Redesigning a minibinder for a C1q domain-containing protein, one step at a time

The target is a C1q domain-containing protein from Dreissena polymorpha, and the binder is a 91-residue minibinder.

Target sequence: MFKTATCLLLLCLETSALSDGISPTMPELLTTINELKQRVSALEVKNSVGPIAFTAGLRNTLVHVGDHQHIVFDIVRTNIGGAYNPVDGHFIAPVRGAYVFFVMLTNFVDHAASVQLLRNGQFLGHVLADDTGNAFSTSTLAVTAQLEVGDHVWV

Starting binder sequence: HKKLLLDAVAFHRVLLDEDGNYILPMIADDRMFKLFYKVLKSFREDLEENGEDTDDFEIDYDPETGEVSARMTEEQFEKFMDFMEEYFESS

Every structure and every binding outcome here is a computed estimate, not a measurement, and would need experiments to confirm it.

The first step is a single mutation, A8E, in the binder's first strand. If A8E is introduced, the predicted verdict for binding is improvement, so the E8 design becomes the parent. The starting design has no trustworthy modelled pose, so there are no old contacts to compare. In the new model, E8 pairs backbone to backbone with the target's M104. Almost any residue could do that, so the contacts don't really say why glutamate helps.

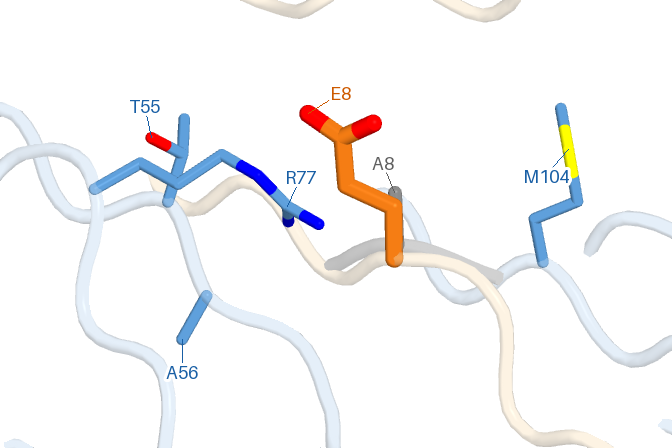
Close-up of A8E with the target's T55, A56, R77 and M104; the old side chain is gray, the new one orange and the target's residues blue. Dashes in these pictures mark polar contacts in a single prediction; the description keeps to bonds found in a majority of the models.

The next step combines four mutations: E8D, A10M and V14F around the first strand, and F88L in the second helix. Basically, this set is predicted to push binding downward, and the parent stays. In the parent, E8 pairs with the target's M104, A10 pairs with and packs against F102, V14 does the same with A98 and also touches Y99, and F88 lies against F102, T140 and A142. The variant gives no reliable pose, so no one mutation can be blamed. Perhaps the bulkier M10 and F14 are a tight fit.

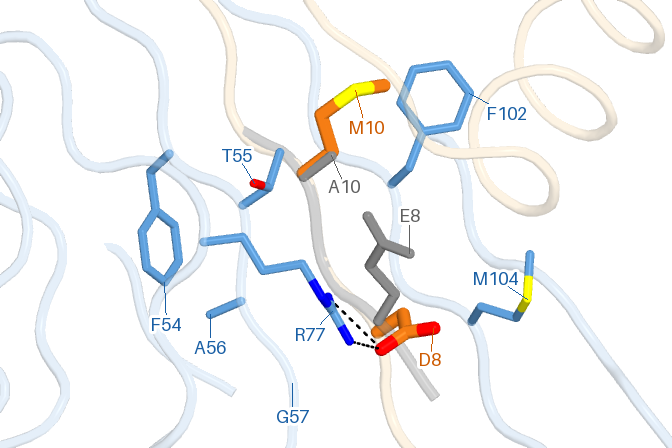
Close-up of A10M and E8D with the target's F54, T55, A56, G57, R77, F102 and M104.

Now L4D, in the loop before the first strand, together with A10L. Relative to the parent, this pair is predicted to make the binder a poorer binder of the target, so it is dropped. L4 pairs with the target's L62 and packs against V65, L105 and A113, while A10 sits on F102. The new pose can't be trusted, but a charged aspartate is probably unwelcome among such greasy neighbors. A10L may contribute too.

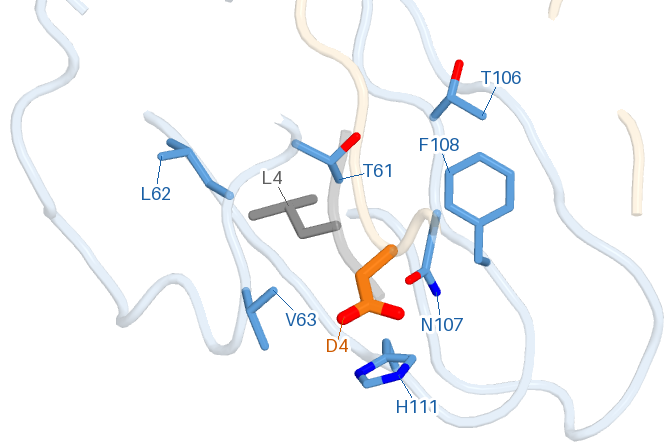
Close-up of L4D with the target's T61, L62, V63, T106, N107, F108 and H111.

This step pairs L6Q in the first strand with F88E in the second helix. If both are introduced, the predicted verdict for binding is no change, and the parent is kept. L6 packs on the target's L58, I71, F73 and L105; Q6 instead touches T61 and pairs with T106. F88 gives up F102, T140 and A142, and E88 finds no lasting partner. Nearby, L4 and L5 lose their backbone pairings with L62 and T106, while D7 gains F73 and V14 gains V100. The gains and losses may roughly cancel.

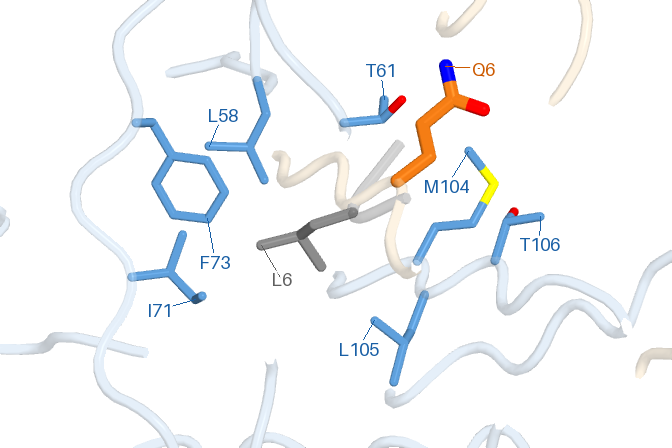
Close-up of L6Q, from the step that also carries F88E, with the target's L58, T61, I71, F73, M104, L105 and T106.

Here is L6Q alone. Basically, it is predicted to push binding nowhere, so the parent still stands. The greasy contacts of L6 are again exchanged for polar ones: Q6 hydrogen-bonds to the target's T61 and pairs with T106. L4 shifts from L62 and L105 to T61 and F108. Glutamine's polarity suits T61, which may offset the lost packing. Since the result matches the previous step, F88E seems to have added little there.

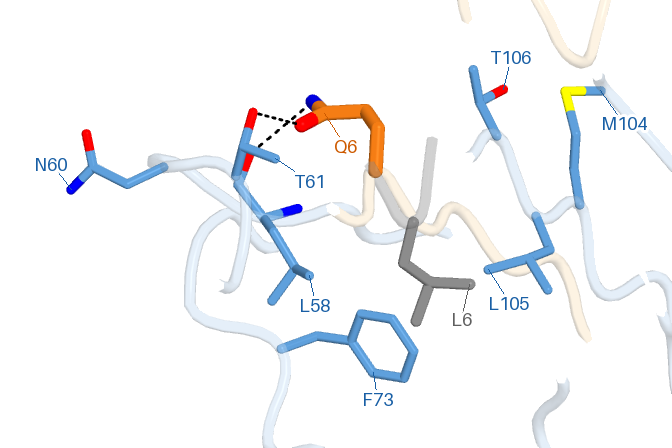
Close-up of L6Q with the target's L58, N60, T61, F73, M104, L105 and T106.

Four mutations come together next: L5A, D7E and V9T in the first strand, and L15P at the start of the second. Relative to the parent, this version is predicted to be a much poorer binder of the target, and it is discarded. In the parent, L5 pairs with and packs on the target's T106, D7 pairs with M104 and hydrogen-bonds to T106, V9 pairs with A56 and packs on F54, A56, F73 and V103, and L15 touches P51. None of this can be read in the variant's unreliable pose. One likely problem is V9T, which puts a polar group among greasy residues, but the step can't separate the four.

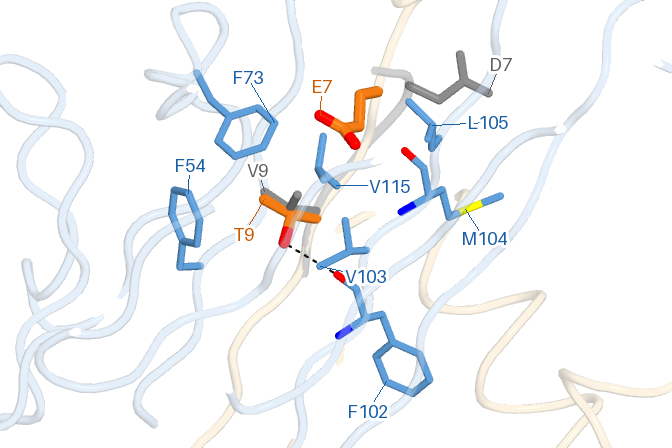
Close-up of V9T and D7E with the target's F54, F73, F102, V103, M104, L105 and V115.

V9I and R13P, both in the first strand, make up this step. If they are introduced, the predicted verdict for binding is a large impairment, so the parent holds. V9 has the contacts just described; R13 pairs with the target's I52 and packs on I52, V95 and Y99. The variant again has no dependable pose. Proline is a poor fit for backbone pairing in a strand, so R13P is a reasonable suspect, though V9I isn't cleared.

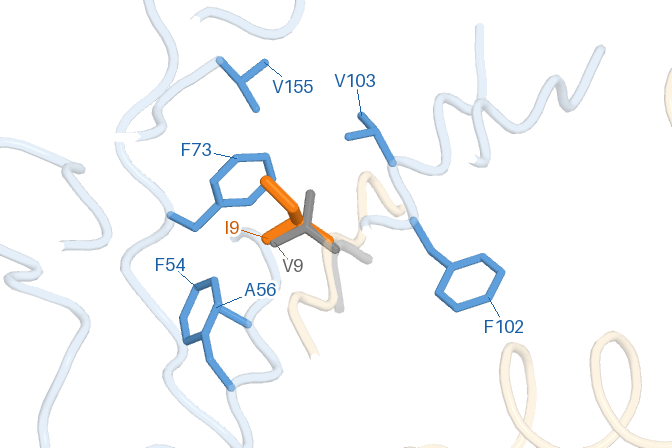
Close-up of V9I with the target's F54, A56, F73, F102, V103 and V155.

K2N, in the leading loop, is tried with A10V. Basically, the pair is predicted to push binding downward, and the parent doesn't change. K2 makes only a light contact with the target's V63, whereas A10 pairs with and packs on F102. With no believable pose for the variant, the contacts don't explain the loss. Valine is greasy and only modestly larger than alanine, so nothing about it is an obvious mismatch.

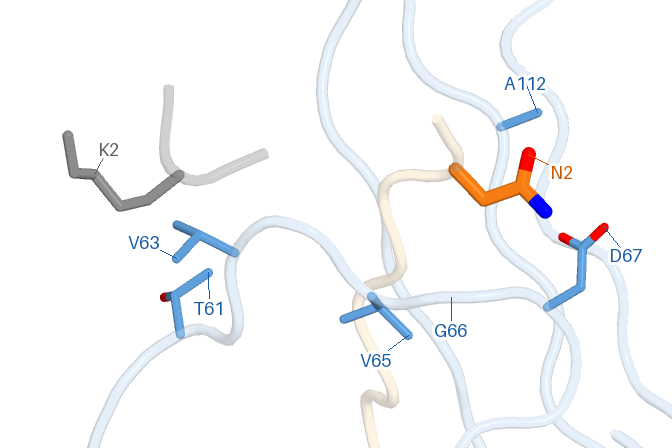
Close-up of K2N, laid onto the earlier design's pose, with the target's T61, V63, V65, G66, D67 and A112.

L6Q returns, now alongside D7A. Relative to the parent, this is predicted to make a better binder of the target, so Q6 and A7 are carried forward. The Q6 side chain hydrogen-bonds to the backbone of the target's L58 and touches T61 and F108, and Q6 also pairs with T106. D7 gives up its pairing with M104 and its hydrogen bond to T106, and A7 packs on F73 instead. L6Q alone made no predicted difference, so the gain seems to depend on D7A, at least beside Q6. Removing a negative charge next to greasy F73 is a plausible reason.

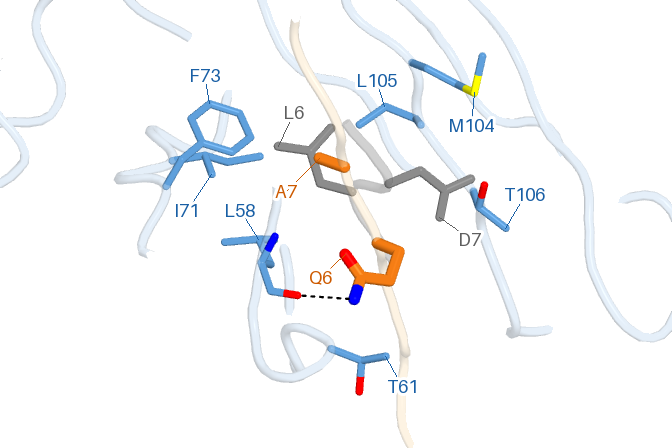
Close-up of L6Q and D7A with the target's L58, T61, I71, F73, M104, L105 and T106.

This step has four mutations: L4G, L5T, H12S and, in a loop further along, I27Y. If they are introduced, the predicted verdict for binding is improvement, and all four join the parent. G4 keeps the backbone pairing with the target's F108 but drops its packing on T61, F108 and V109. T5 still pairs with L62 and adds a hydrogen bond to N107. S12 keeps its pairing with V100 but loses A53. Y27 goes from touching only T78 to packing on A53, T78 and I80, with backbone hydrogen bonds to T55 and T78. The larger aromatic ring may be what helps, but the four aren't separated.

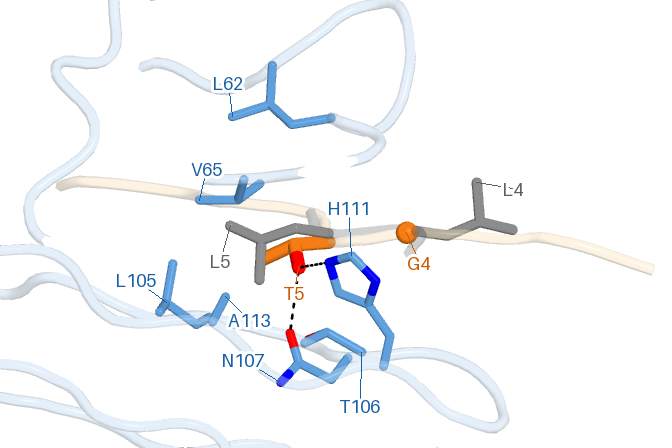
Close-up of L5T and L4G with the target's L62, V65, L105, T106, N107, H111 and A113.

S12L in the first strand comes with L16F in the second. Basically, the two are predicted to push binding upward, and both are kept. L12 holds the backbone pairing with the target's V100 and now packs on A53 and V100 as well. L16 only grazed K46; F16 packs on it properly and its backbone hydrogen-bonds to N47. Both side chains offer more greasy surface than before, which probably helps, though the credit is shared.

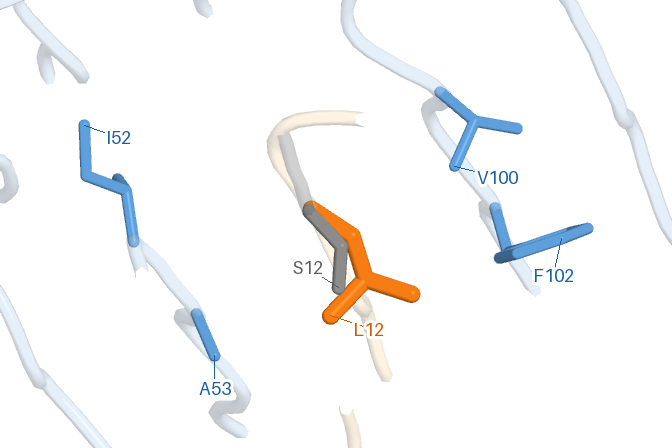
Close-up of S12L with the target's I52, A53, V100 and F102.

Next are F11L and R13N in the first strand, F16L in the second strand and M84Y in the second helix. Relative to the parent, this set is predicted to give a much poorer binder of the target, so it is rejected. L11 keeps its pairing with the target's F54 but loses L117 and V153. N13 loses V95 and the side-chain hydrogen bonds to the backbones of K46 and V49, gaining one to I52. L16 falls back to a light touch on K46. Y84 actually gains contacts, with T140 and A142. Smaller side chains at 11, 13 and 16 may fill the interface less well, but no single culprit stands out.

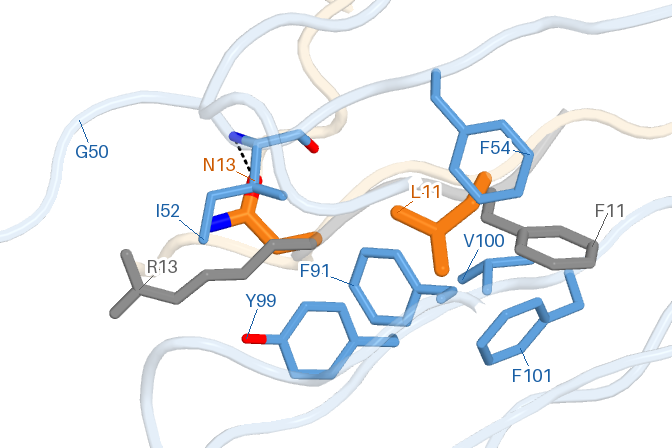
Close-up of F11L and R13N with the target's G50, I52, F54, F91, Y99, V100 and F101.

G4Q, Q6L, A10R and F16H are introduced together. If they go in, the predicted verdict for binding is a large impairment, and the parent remains. Q4 keeps its pairing with the target's F108 and gains T61. L6 loses the side-chain hydrogen bond to the backbone of L58. R10 still pairs with and packs on F102 and adds a hydrogen bond to T55. H16 barely reaches K46. Many contacts survive, so they don't account for so large a drop. A positive charge at position 10, beside greasy F102, is one possible cost.

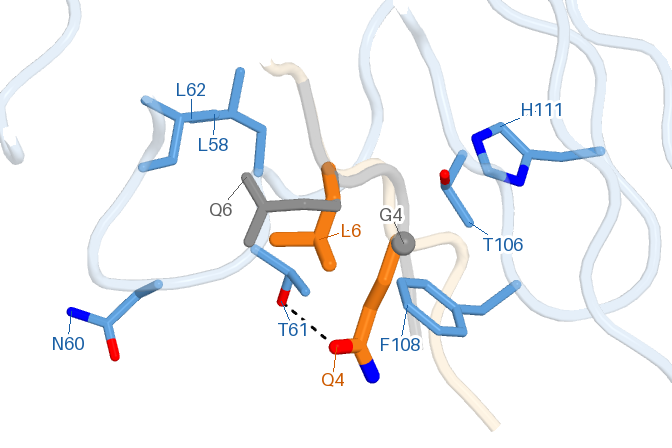
Close-up of G4Q and Q6L with the target's L58, N60, T61, L62, T106, F108 and H111.

L12S is tested by itself. Basically, it is predicted to push binding downward, so L12 stays in the parent. S12 keeps its backbone pairing with the target's V100 and still touches A53, but it no longer packs on V100. Serine is smaller and more polar than leucine, which likely makes it a weaker partner for that greasy residue. With nothing else mutated, the loss belongs to this position.

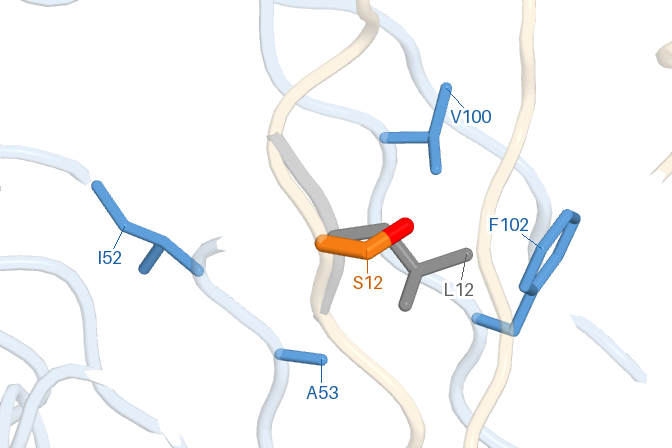
Close-up of L12S with the target's I52, A53, V100 and F102.

T5L and A10V, both in the first strand, form this step. Relative to the parent, the pair is predicted to make a better binder of the target, and both are carried forward. L5 keeps its pairing with the target's L62, trades the hydrogen bond to N107 for packing on it, and adds V65 to L105 and A113. V10 keeps F102 and also reaches T55. More greasy surface probably helps here. A10V was also in the losing pair with K2N, so its effect may depend on its company.

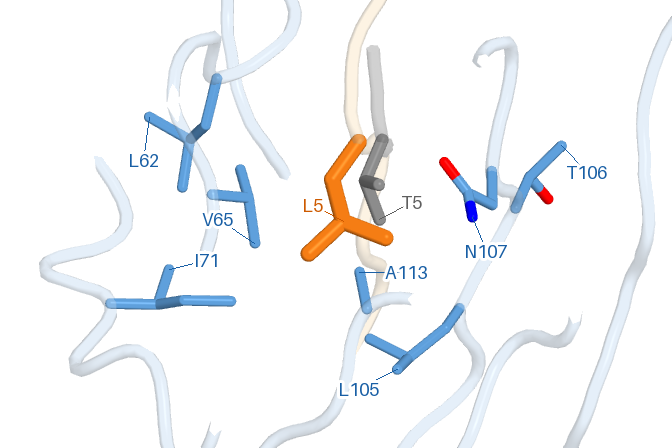
Close-up of T5L with the target's L62, V65, I71, L105, T106, N107 and A113.

E67D is a single mutation in the binder's fifth strand. If it is introduced, the predicted verdict for binding is impairment, and E67 is retained. E67 forms a salt bridge with the target's K46, while D67 has no lasting contact. The charge is unchanged, so aspartate's shorter side chain is the likely reason.

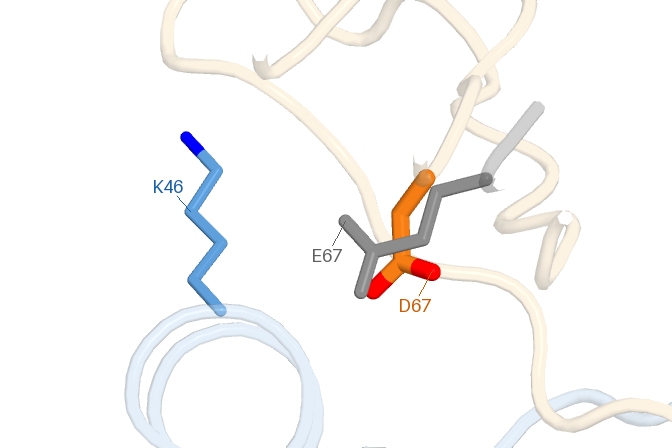
Close-up of E67D with the target's K46.

F77L is a single mutation in the second helix. Basically, it is predicted to push binding downward, so the parent keeps F77. F77 packs on the target's V100, and L77 makes no lasting contact. Leucine is smaller and lacks the aromatic ring, which may be why it falls short. V14 also loses V100, and F16 loses A98.

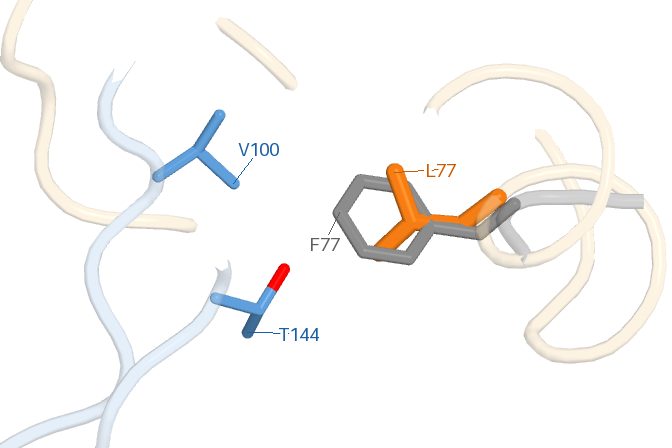
Close-up of F77L with the target's V100 and T144.

The best design overall is therefore the one that came out of T5L plus A10V. It is predicted to bind far better than the starting design, and its modelled interface is a confident one. Compared with the start it carries L4G, L6Q, D7A, A8E, A10V, H12L, L16F and I27Y; position 5 went to threonine and came back to leucine.

Final binder sequence: HKKGLQAEVVFLRVLFDEDGNYILPMYADDRMFKLFYKVLKSFREDLEENGEDTDDFEIDYDPETGEVSARMTEEQFEKFMDFMEEYFESS

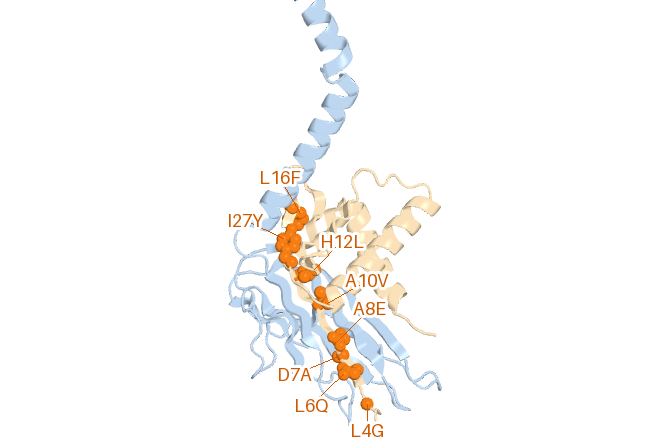
The whole final complex, with the target in pale blue, the binder in pale orange and the side chains that differ from the start as orange spheres.

So what does this target want from a binder? The predictions favor a first strand, roughly positions 4 to 14, that pairs along the target's backbone and places greasy side chains against its greasy residues. L12 has the clearest support: going back to serine, alone, costs predicted binding. V9 and F11 pack against several greasy target residues, and every set that replaced them lost, but always with other mutations present. Position 5 is less settled, since threonine and leucine each arrived in a winning set. At position 10, valine is in the final design, yet it has both won and lost in company; methionine, leucine and arginine appeared only in losing sets.

Polar and charged residues pay off in particular places. Q6 suits the stretch around the target's L58 and T61, though it gained nothing alone. Position 7, near F73, seems better with a small uncharged alanine than with aspartate, at least beside Q6. E8 improved the starting design, and in the final model it forms a salt bridge with the target's R77. E67 should stay glutamate to reach K46, because even aspartate is predicted to be worse.

Away from the first strand, keep the aromatic F77 against V100. F16 and Y27 look useful, but neither was tested alone. F88 seems more forgiving, as glutamate there changed little alongside Q6. What to avoid, on these predictions, is shortening E67 or trimming L12 or F77. Proline in the pairing strand and a negative charge at position 4 are also poor bets, with more doubt, since each was tried only in combination.